Side-chain choices in a minibinder for a THAP4-like beta-barrel

The surface this binder covers is made of beta strands, neighbouring loops and a short stretch of helix. It belongs to a THAP4-like heme-binding beta-barrel domain-containing protein from Bacteroidota.

Target sequence: MSKNIENPLVQLIGVWKGEMGVDIAPKPDEDENNPYYEVLTIEPIELEVENAEEQELDAVRYHQVVREKANDKVSHSETGYWLWDKNENTIMNSFSIPRGVNILAGGEVSLTNNELKLTVAVAENDTKWGIVQSPFMLQKAKTLSFKREFKFANNKLSYTQEMVLAIYGKTFTHTDKNTLTKE

The starting binder has 65 residues and three helices: GEEEKERLRDFTREFMRLMASDGMGGKPSDTYSMLRSFLEDRGIDMDDPELDLVAKEVFWEERNR

Modelled complex:
């Protein structure tokens, strides 16, 4: 049995939680900590096309919810897939944000020293990957590019990501990171 | 004056409602930094502590809606 035929995404299956997110929020009388927590649920899927020998695709589906601890208000929600095309050795992240933004980002997978690393990126005008967004988001808060890196090692799942937006004629780079542990 | 403060409040409400969810990408500190930049583009002196206070009040009202 070769490592080349193992599905690296199975290591990600589970319910992952992170409670270490904190922001220092400006307030009228004094700045305060604004802690948040995250639940990322990653599940296996059954692929119905079993005899597609030219595309050996492995996939997991996921749902992510980020909430402020003080009031449990949802601040981010996302659902999608991680997909690995073994023959092309290409990792893909396909997801939707419920503001009318859909992304297909692609890149590379690495399995070294017991660390799984998934790295994906996409920019507008990409010829292979894509960002599609509703007319409202195109006009008011247009996504220009996205990149994300997932790392799994030592029963911890961590990520970093960057999303570049055009809002009111200015460009902003928004970055996030977290480290999650399995429930 | 009071007209400037009301323009500030109106824009802050509009901006915060566009941003609706910090989970699209923003920590409160990042969102407020963007707000300050946009208010200055519109001729509002955000170095004025009275105007900064008004903006923070509306900012937090909208986040906690």
């Amino acid at each position: 049995m070769s490592k080349n035929i193992e599905n690296p995404l199975v290591q990600l299956i589970g319910v992952w939680k992170g409670e270490m997110g904190v922001d220092i929020a400006p307030k009228p009388d004094e700045d305060e900590n604004n802690p948040y927590y995250e639940v990322l649920t990653i599940e296996p899927i059954e692929l119905e096309v079993e005899n597609a020998e030219e595309q050996e695709l492995d996939a997991v589906r996921y749902h992510q919810v980020v909430r402020e601890k003080a009031n449990d208000k949802v601040s981010h929600s996302e659902t999608g897939y991680w997909l690995w095309d073994k023959n092309e050795n290409t990792i893909m992240n396909s997801f939707s944000i419920p503001r009318g933004v859909n992304i297909l980002a692609g890149g590379e997978v690495s399995l070294t020293n017991n660390e799984l690393k998934l790295t994906v990126a996409v920019a507008e005008n990409d010829t292979k990957w894509g960002i599609v967004q509703s007319p409202f988001m195109l006009q008011k808060a247009k996504t220009l590019s996205f990149k994300r890196e997932f790392k799994f090692a030592n029963n911890k799942l961590s990520y970093t990501q960057e999303m570049v937006l055009a809002i009111y004629g200015k460009t902003f780079t928004h970055t996030d990171k977290n480290t999650l542990t399995k429930e | 004056g009071e007209e400037e403060k009301e323009r500030l409040r109106d824009f802050t409400r509009e901006f915060m409602r566009l941003m609706a969810s910090d989970g699209m990408g923003g920590k409160p500190s990042d969102t407020y930094s963007m707000l300050r930049s946009f208010l200055e583009d519109r001729g509002i002196d955000m170095d004025d502590p009275e105007l900064d206070l008004v903006a923070k009040e509306v900012f937090w009202e909208e986040r906690n809606r």

All structures and outcomes here are model predictions, untested by experiment. Each candidate makes substitutions in the current lead, the best binder so far, and they carry forward only if it takes the lead.

Does D22R+M24G+E57F+E62Y cost any predicted binding? In the starting binder, Asp22 grazes target Ser75, Met24 rests on target Arg99 and Met137, Glu57 meets target Pro28, and Glu62 has no steady partner.

Prediction: Yes, a great deal. The binder cannot be placed with confidence, so no contacts explain the loss.

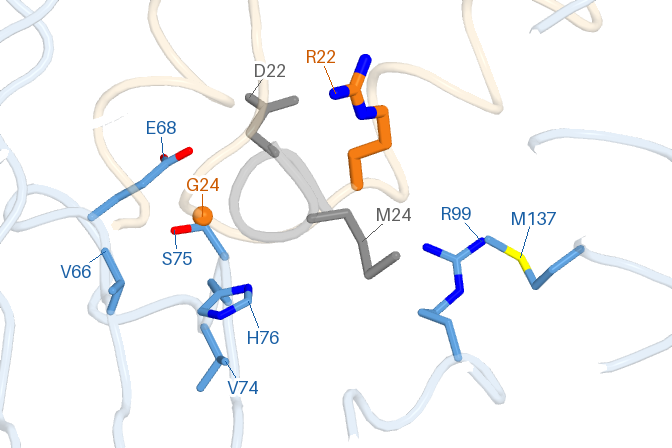
M24G and D22R overlaid on the earlier pose near target Ser75, Arg99 and Met137, with old side chains gray, new ones orange and target residues blue. Each close-up shows one of several predicted models, with close polar atoms joined by dashes; some don't hold up in repeat predictions, and the text doesn't count them.

How does D22I+G26F affect the computed favourability of binding? Binder Asp22 only brushes target Ser75, and Gly26, in the following loop, makes no lasting contact.

Prediction: It rises sharply, and this becomes the current lead. Ile22 lies against target Met137 and Ala141 and forms a backbone hydrogen bond to Arg99, while Phe26 covers target Leu165, Ile167 and His174. Together they probably bury more nonpolar surface.

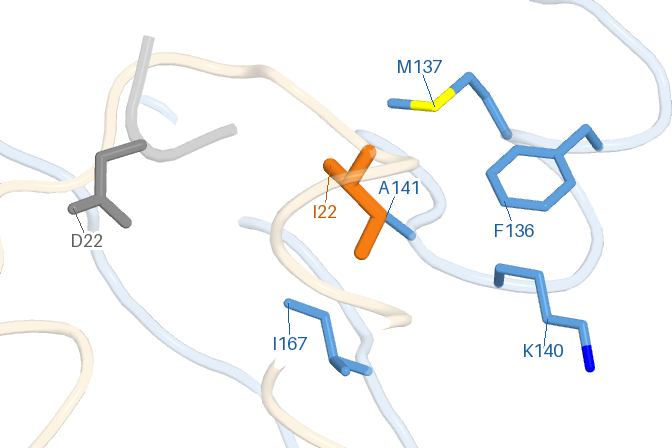
D22I near target Met137 and Ala141, with the old binder overlaid on the new pose.

Is I22Q+K27V+L53F harmful or helpful to the complex? Binder Ile22 covers target Met137 and Ala141, Lys27 forms a salt bridge with target Asp176, and Leu53 touches target Pro28.

Prediction: Very harmful. Gln22 contacts only target Arg99 and Val27 loses the bridge, while Phe53 keeps its partner. Lost nonpolar contact and charge pairing may both matter.

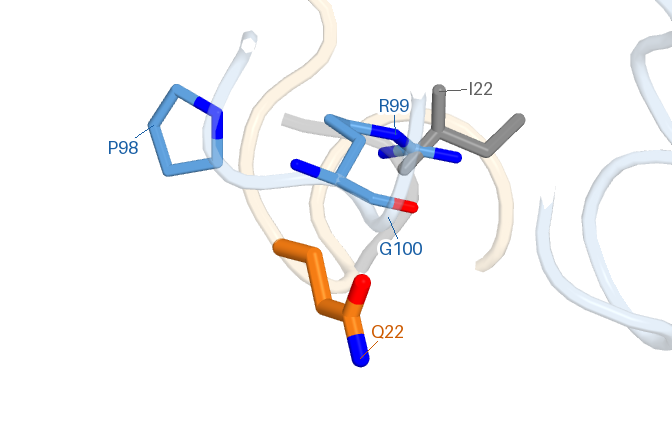
I22Q near target Arg99, with the old binder overlaid on the new pose.

What is the verdict on L18S+I22W+M34F? Binder Leu18 leans on target Lys140 and Tyr168, Ile22 on target Met137 and Ala141, and Met34 on target Phe172.

Prediction: A major hindrance. Both new rings reach more partners and Ser18 hydrogen-bonds to target Tyr168, but binder Phe11 and Glu14 lose that tyrosine. The first helix may sit less well.

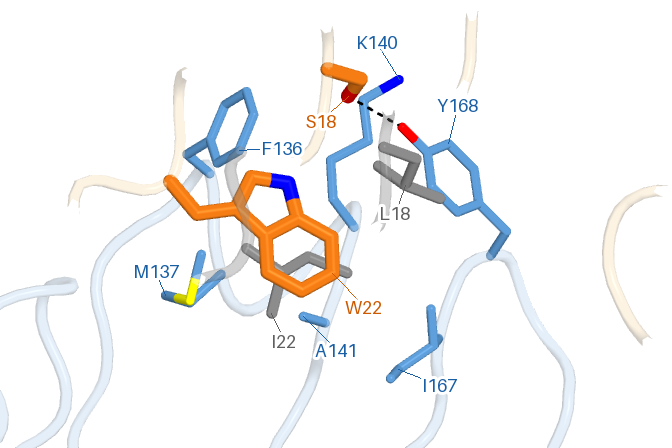
I22W and L18S beside target Phe136, Met137 and Tyr168.

Does M24D+S29Y give stronger predicted binding than the current lead? Binder Met24 nestles among target Ile97, Val101, Met137 and Met163, and Ser29 hydrogen-bonds to target Asp23.

Prediction: No, binding weakens. Asp24 leaves that cluster for target His76, plausibly because burying a charge is costly. Tyr29 trades target Asp23 for a backbone bond with Ile24.

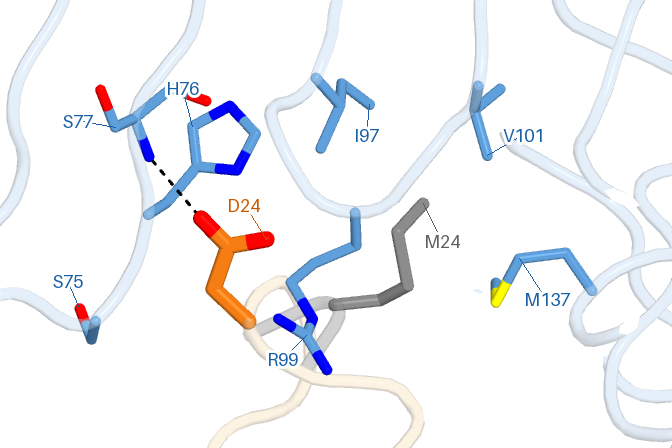
M24D with target His76, Ile97 and Val101.

Is there a modelled binding cost to L18V+F26E? Binder Leu18 touches target Lys140 and Tyr168, and Phe26 covers target Leu165, Ile167 and His174.

Prediction: Yes, a large one. Val18 no longer reaches the tyrosine, and Glu26 hydrogen-bonds to the histidine but leaves both aliphatic partners. The polar bond seems a poor replacement for that packing.

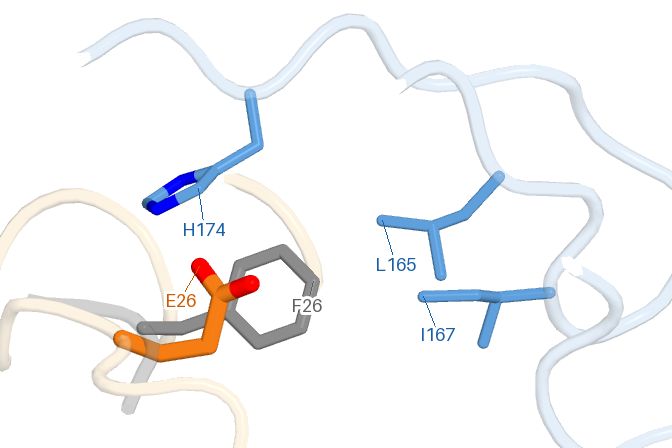
F26E beside target Leu165, Ile167 and His174.

What does G23N+M24F+P28A+F38I do to the computed favourability of binding? Binder Gly23 skims target Arg99, Met24 occupies the nonpolar cluster, Pro28 meets target Ala25, and Phe38 spans target Ile167, Tyr168, Lys170 and Phe172.

Prediction: It goes up, and all four substitutions enter the current lead. Asn23 settles against target Arg99, Phe24 adds target Leu165 and a backbone bond to His174, and Ala28 gains a backbone bond to target Asp23. Ile38 keeps only the aromatic partners. Replacing proline frees a backbone NH, which may help, though no substitution is isolated.

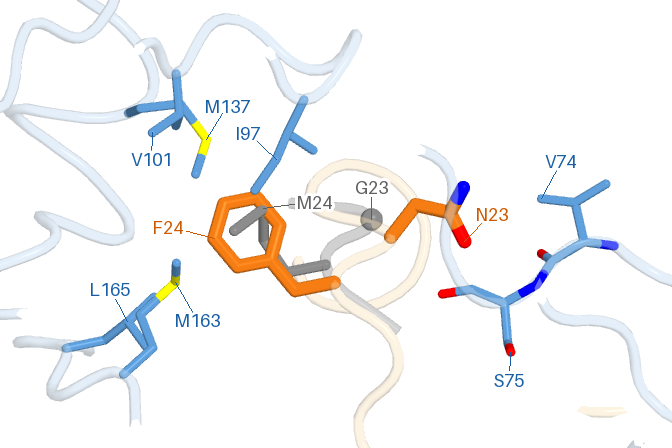
M24F and G23N near target Ser75, Val101 and Leu165.

Does N23G+D30E help or harm the complex? Binder Asn23 rests on target Arg99, and Asp30 has no regular partner.

Prediction: Neither; it is roughly neutral, and the lead stays. Gly23 makes only glancing contacts, while the longer Glu30 hydrogen-bonds to target His174. The effects may cancel, or both may be small.

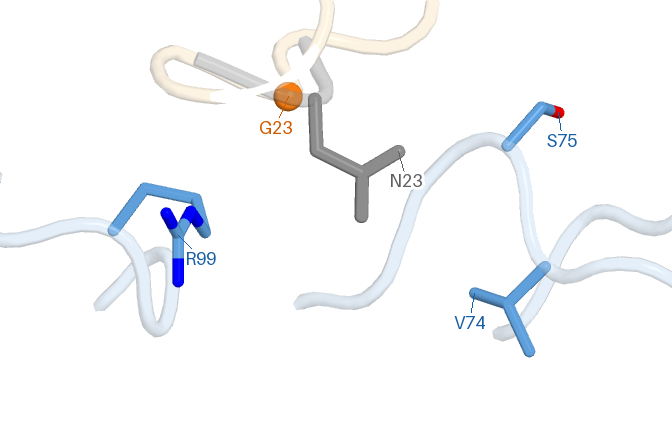
N23G near target Val74, Ser75 and Arg99.

Is N23I+S37D+I38N+E57R a help, a hindrance or neither? Binder Asn23 meets target Arg99, Ser37 hydrogen-bonds to target Lys170, Ile38 touches target Tyr168 and Phe172, and Glu57 meets target Pro28.

Prediction: A serious hindrance. Ile23 and Arg57 keep their partners, but Asp37 and Asn38 scarcely reach the target. A loosened second helix is the likely cause.

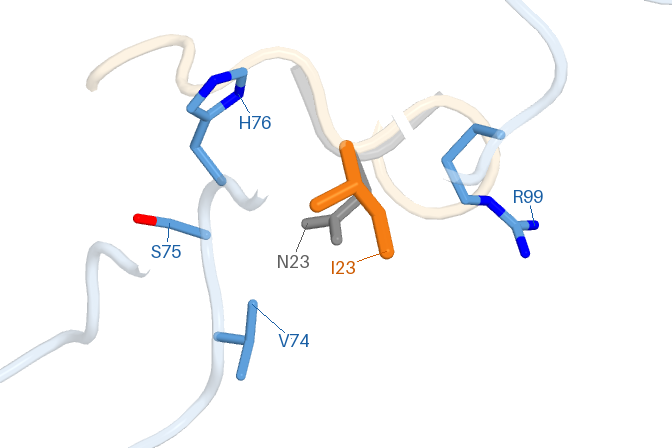
N23I near target Ser75 and Arg99.

Does K56F+F59H strengthen modelled binding? In the binder's third helix, Lys56 touches target Pro28 and Phe59 touches target Pro26.

Prediction: No, it about matches the current lead, which stays. Phe56 picks up target Pro26 and Lys27 as His59 loses contact, apparently an even trade.

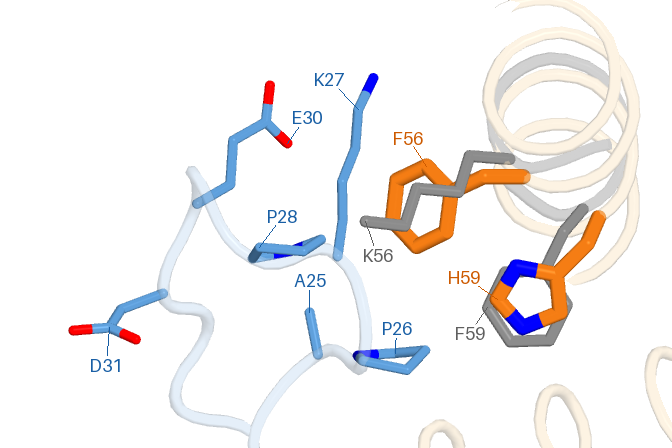
K56F and F59H beside target Pro26, Lys27 and Pro28.

Does F24L+F26Q sacrifice any predicted binding? Binder Phe24 fills the nonpolar cluster, and Phe26 lies against target His174.

Prediction: Yes, much is lost. Gln26 finds hydrogen bonds to target Ser75 and Tyr159, but Leu24 slips out of the cluster and the first helix sheds contacts. A nonpolar residue at 24 seems insufficient by itself to seat the loop.

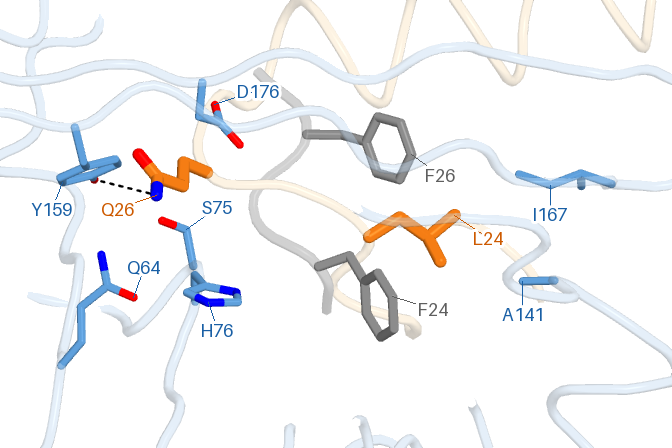
F24L and F26Q with target Ser75, His76 and Tyr159.

How does computed binding favourability respond to L18Y+K27Y+S37D+R42W? Binder Leu18 contacts target Phe136, Lys140 and Tyr168, Lys27 pairs with target Asp176, Ser37 bonds to target Lys170, and Arg42 grazes target Tyr168.

Prediction: It falls steeply. Tyr18 loses the phenylalanine, Tyr27 replaces the salt bridge with a hydrogen bond, Asp37 loses its bond, and Trp42 finds no partner. The damage may be shared.

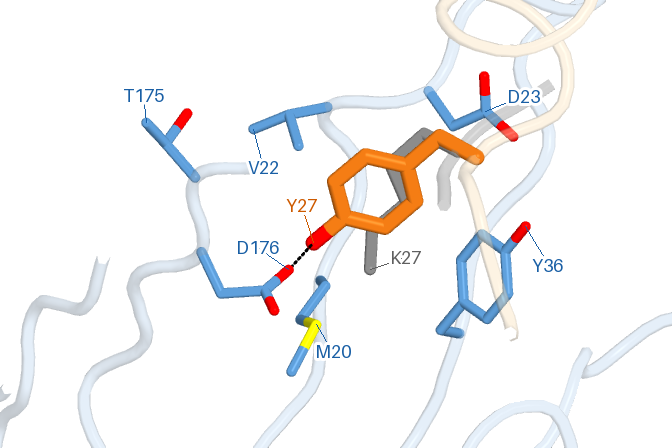
K27Y beside target Asp23, Tyr36 and Asp176.

Is F26G+S29N+K56M+F59W helpful or harmful? Binder Phe26 touches target His174, Ser29 bonds to target Asp23, and Lys56 and Phe59 meet target Pro28 and Pro26.

Prediction: Severely harmful. None of the new residues makes firm contact, and the binder shifts position, probably because several supports vanish together.

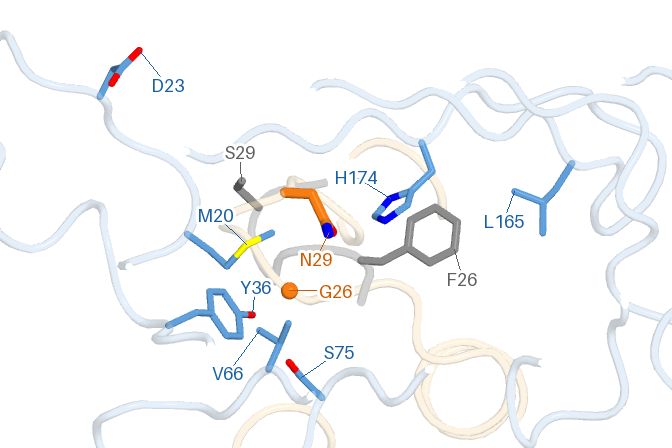
S29N and F26G near target Asp23, Tyr36 and His174.

What is the verdict on N23D+F24M? Binder Asn23 touches target Arg99, and Phe24 sits in the nonpolar cluster.

Prediction: Neither help nor hindrance, so the lead stands. Binder Asp23 stays on the arginine, and Met24 keeps most of the cluster and the backbone bond to target His174. Flexible methionine appears able to stand in for the ring.

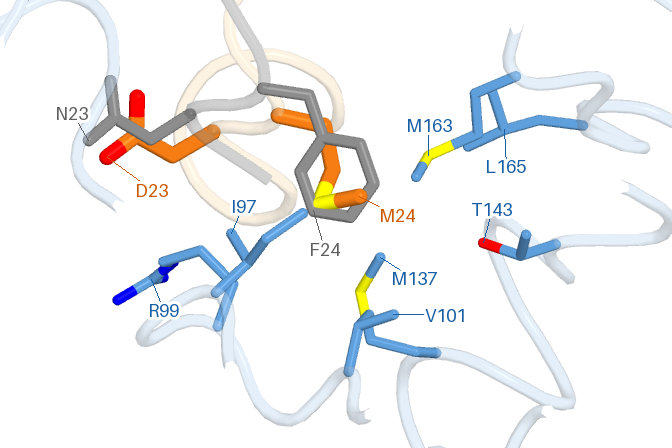
F24M and N23D among target Ile97, Arg99, Val101 and Met163.

Does L18Q+A28R+Y32W+R63N bring stronger predicted binding? Binder Leu18 contacts target Phe136, Lys140 and Tyr168, Ala28 and Tyr32 touch target Ala25 and Pro26, and Arg63 bonds to target Asn34 and Glu68.

Prediction: No, it weakens. Arg28 gains salt bridges to target Glu32 and Glu68, and Trp32 keeps its partner, but Gln18 loses the phenylalanine and Asn63 disengages. The new charge pairs apparently cannot compensate.

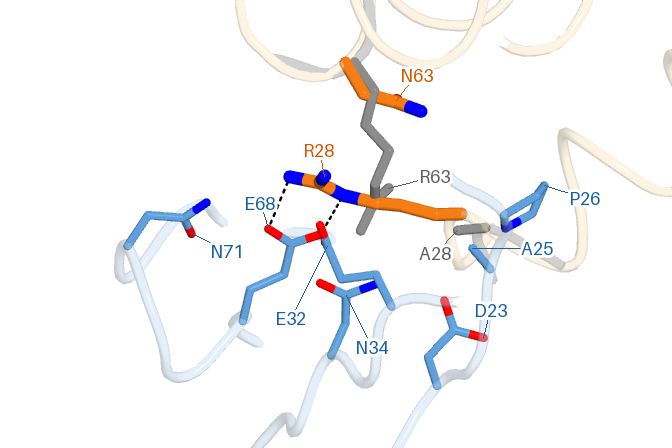
A28R and R63N near target Glu32, Asn34 and Glu68.

Does F26N+R63V cost anything in modelled binding? Binder Phe26 rests on target His174, and Arg63 bonds to target Asn34 and Glu68.

Prediction: Yes, heavily. Both replacements make only faint contact, and binder Phe24 loses target Ile97, Val101 and Met137. This suggests that the ring at 26 helps position the loop.

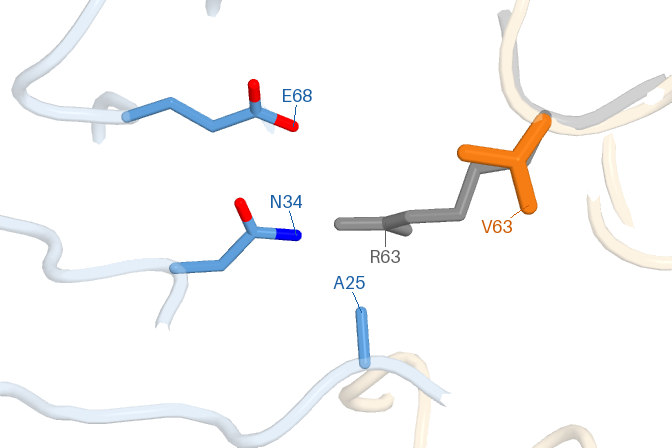
R63V near target Ala25, Asn34 and Glu68.

How does F24M+D30E+R63L affect the computed favourability of binding? Binder Phe24 occupies the cluster, Asp30 lacks a steady contact, and Arg63 bonds to target Asn34 and Glu68.

Prediction: It rises, and this candidate takes the lead. Met24 contacts target Ile97, Val101 and Met163, Glu30 hydrogen-bonds to target His174, and Phe26 regains target Leu165. Leu63 hardly touches anything. F24M and D30E each appear in an earlier neutral candidate, so the source of the gain is unclear.

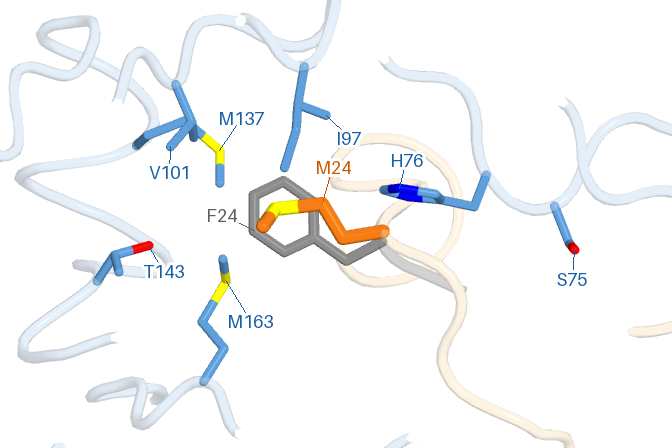
F24M among target Ile97, Val101 and Met163.

This last candidate is the best overall, ranking far above the start with a confidently predicted interface. It carries D22I+G23N+G26F+P28A+D30E+F38I+R63L, with position 24 back at methionine.

Final sequence: GEEEKERLRDFTREFMRLMASINMGFKASETYSMLRSILEDRGIDMDDPELDLVAKEVFWEELNR

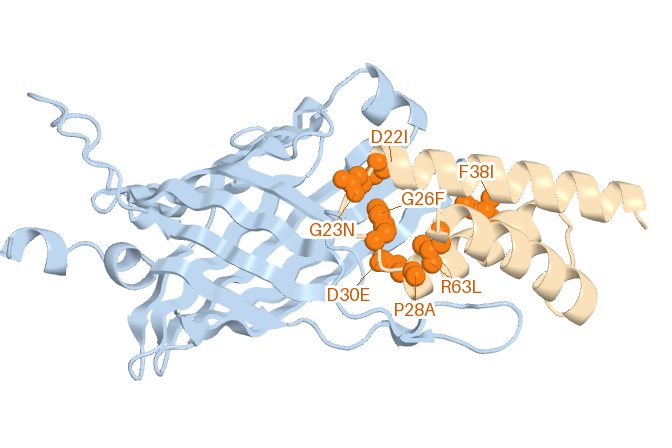
The final complex, with the target pale blue, the binder pale orange and side chains that differ from the start as orange spheres.

Because substitutions come in groups, the preferences at each position are inferences. The predictions favor a nonpolar centre on the binder: isoleucine at 22 against target Met137 and Ala141, methionine or phenylalanine at 24 among target Ile97, Val101 and Met163, and phenylalanine at 26 over target Leu165 and His174.

Around that centre, they favor binder Leu18 and a nonpolar residue at 38 against target Tyr168. Polar support comes from Lys27 to target Asp176, Ser29 to target Asp23, Ser37 to target Lys170 and possibly Glu30 to target His174. Binder positions 23, 56, 59 and 63 look more tolerant. The changes to avoid, on these predictions, are polar residues at 18, 22, 24, 26 or 38, glycine at 24 or 26, and aspartate at 37, even when the candidate gains a hydrogen bond in return.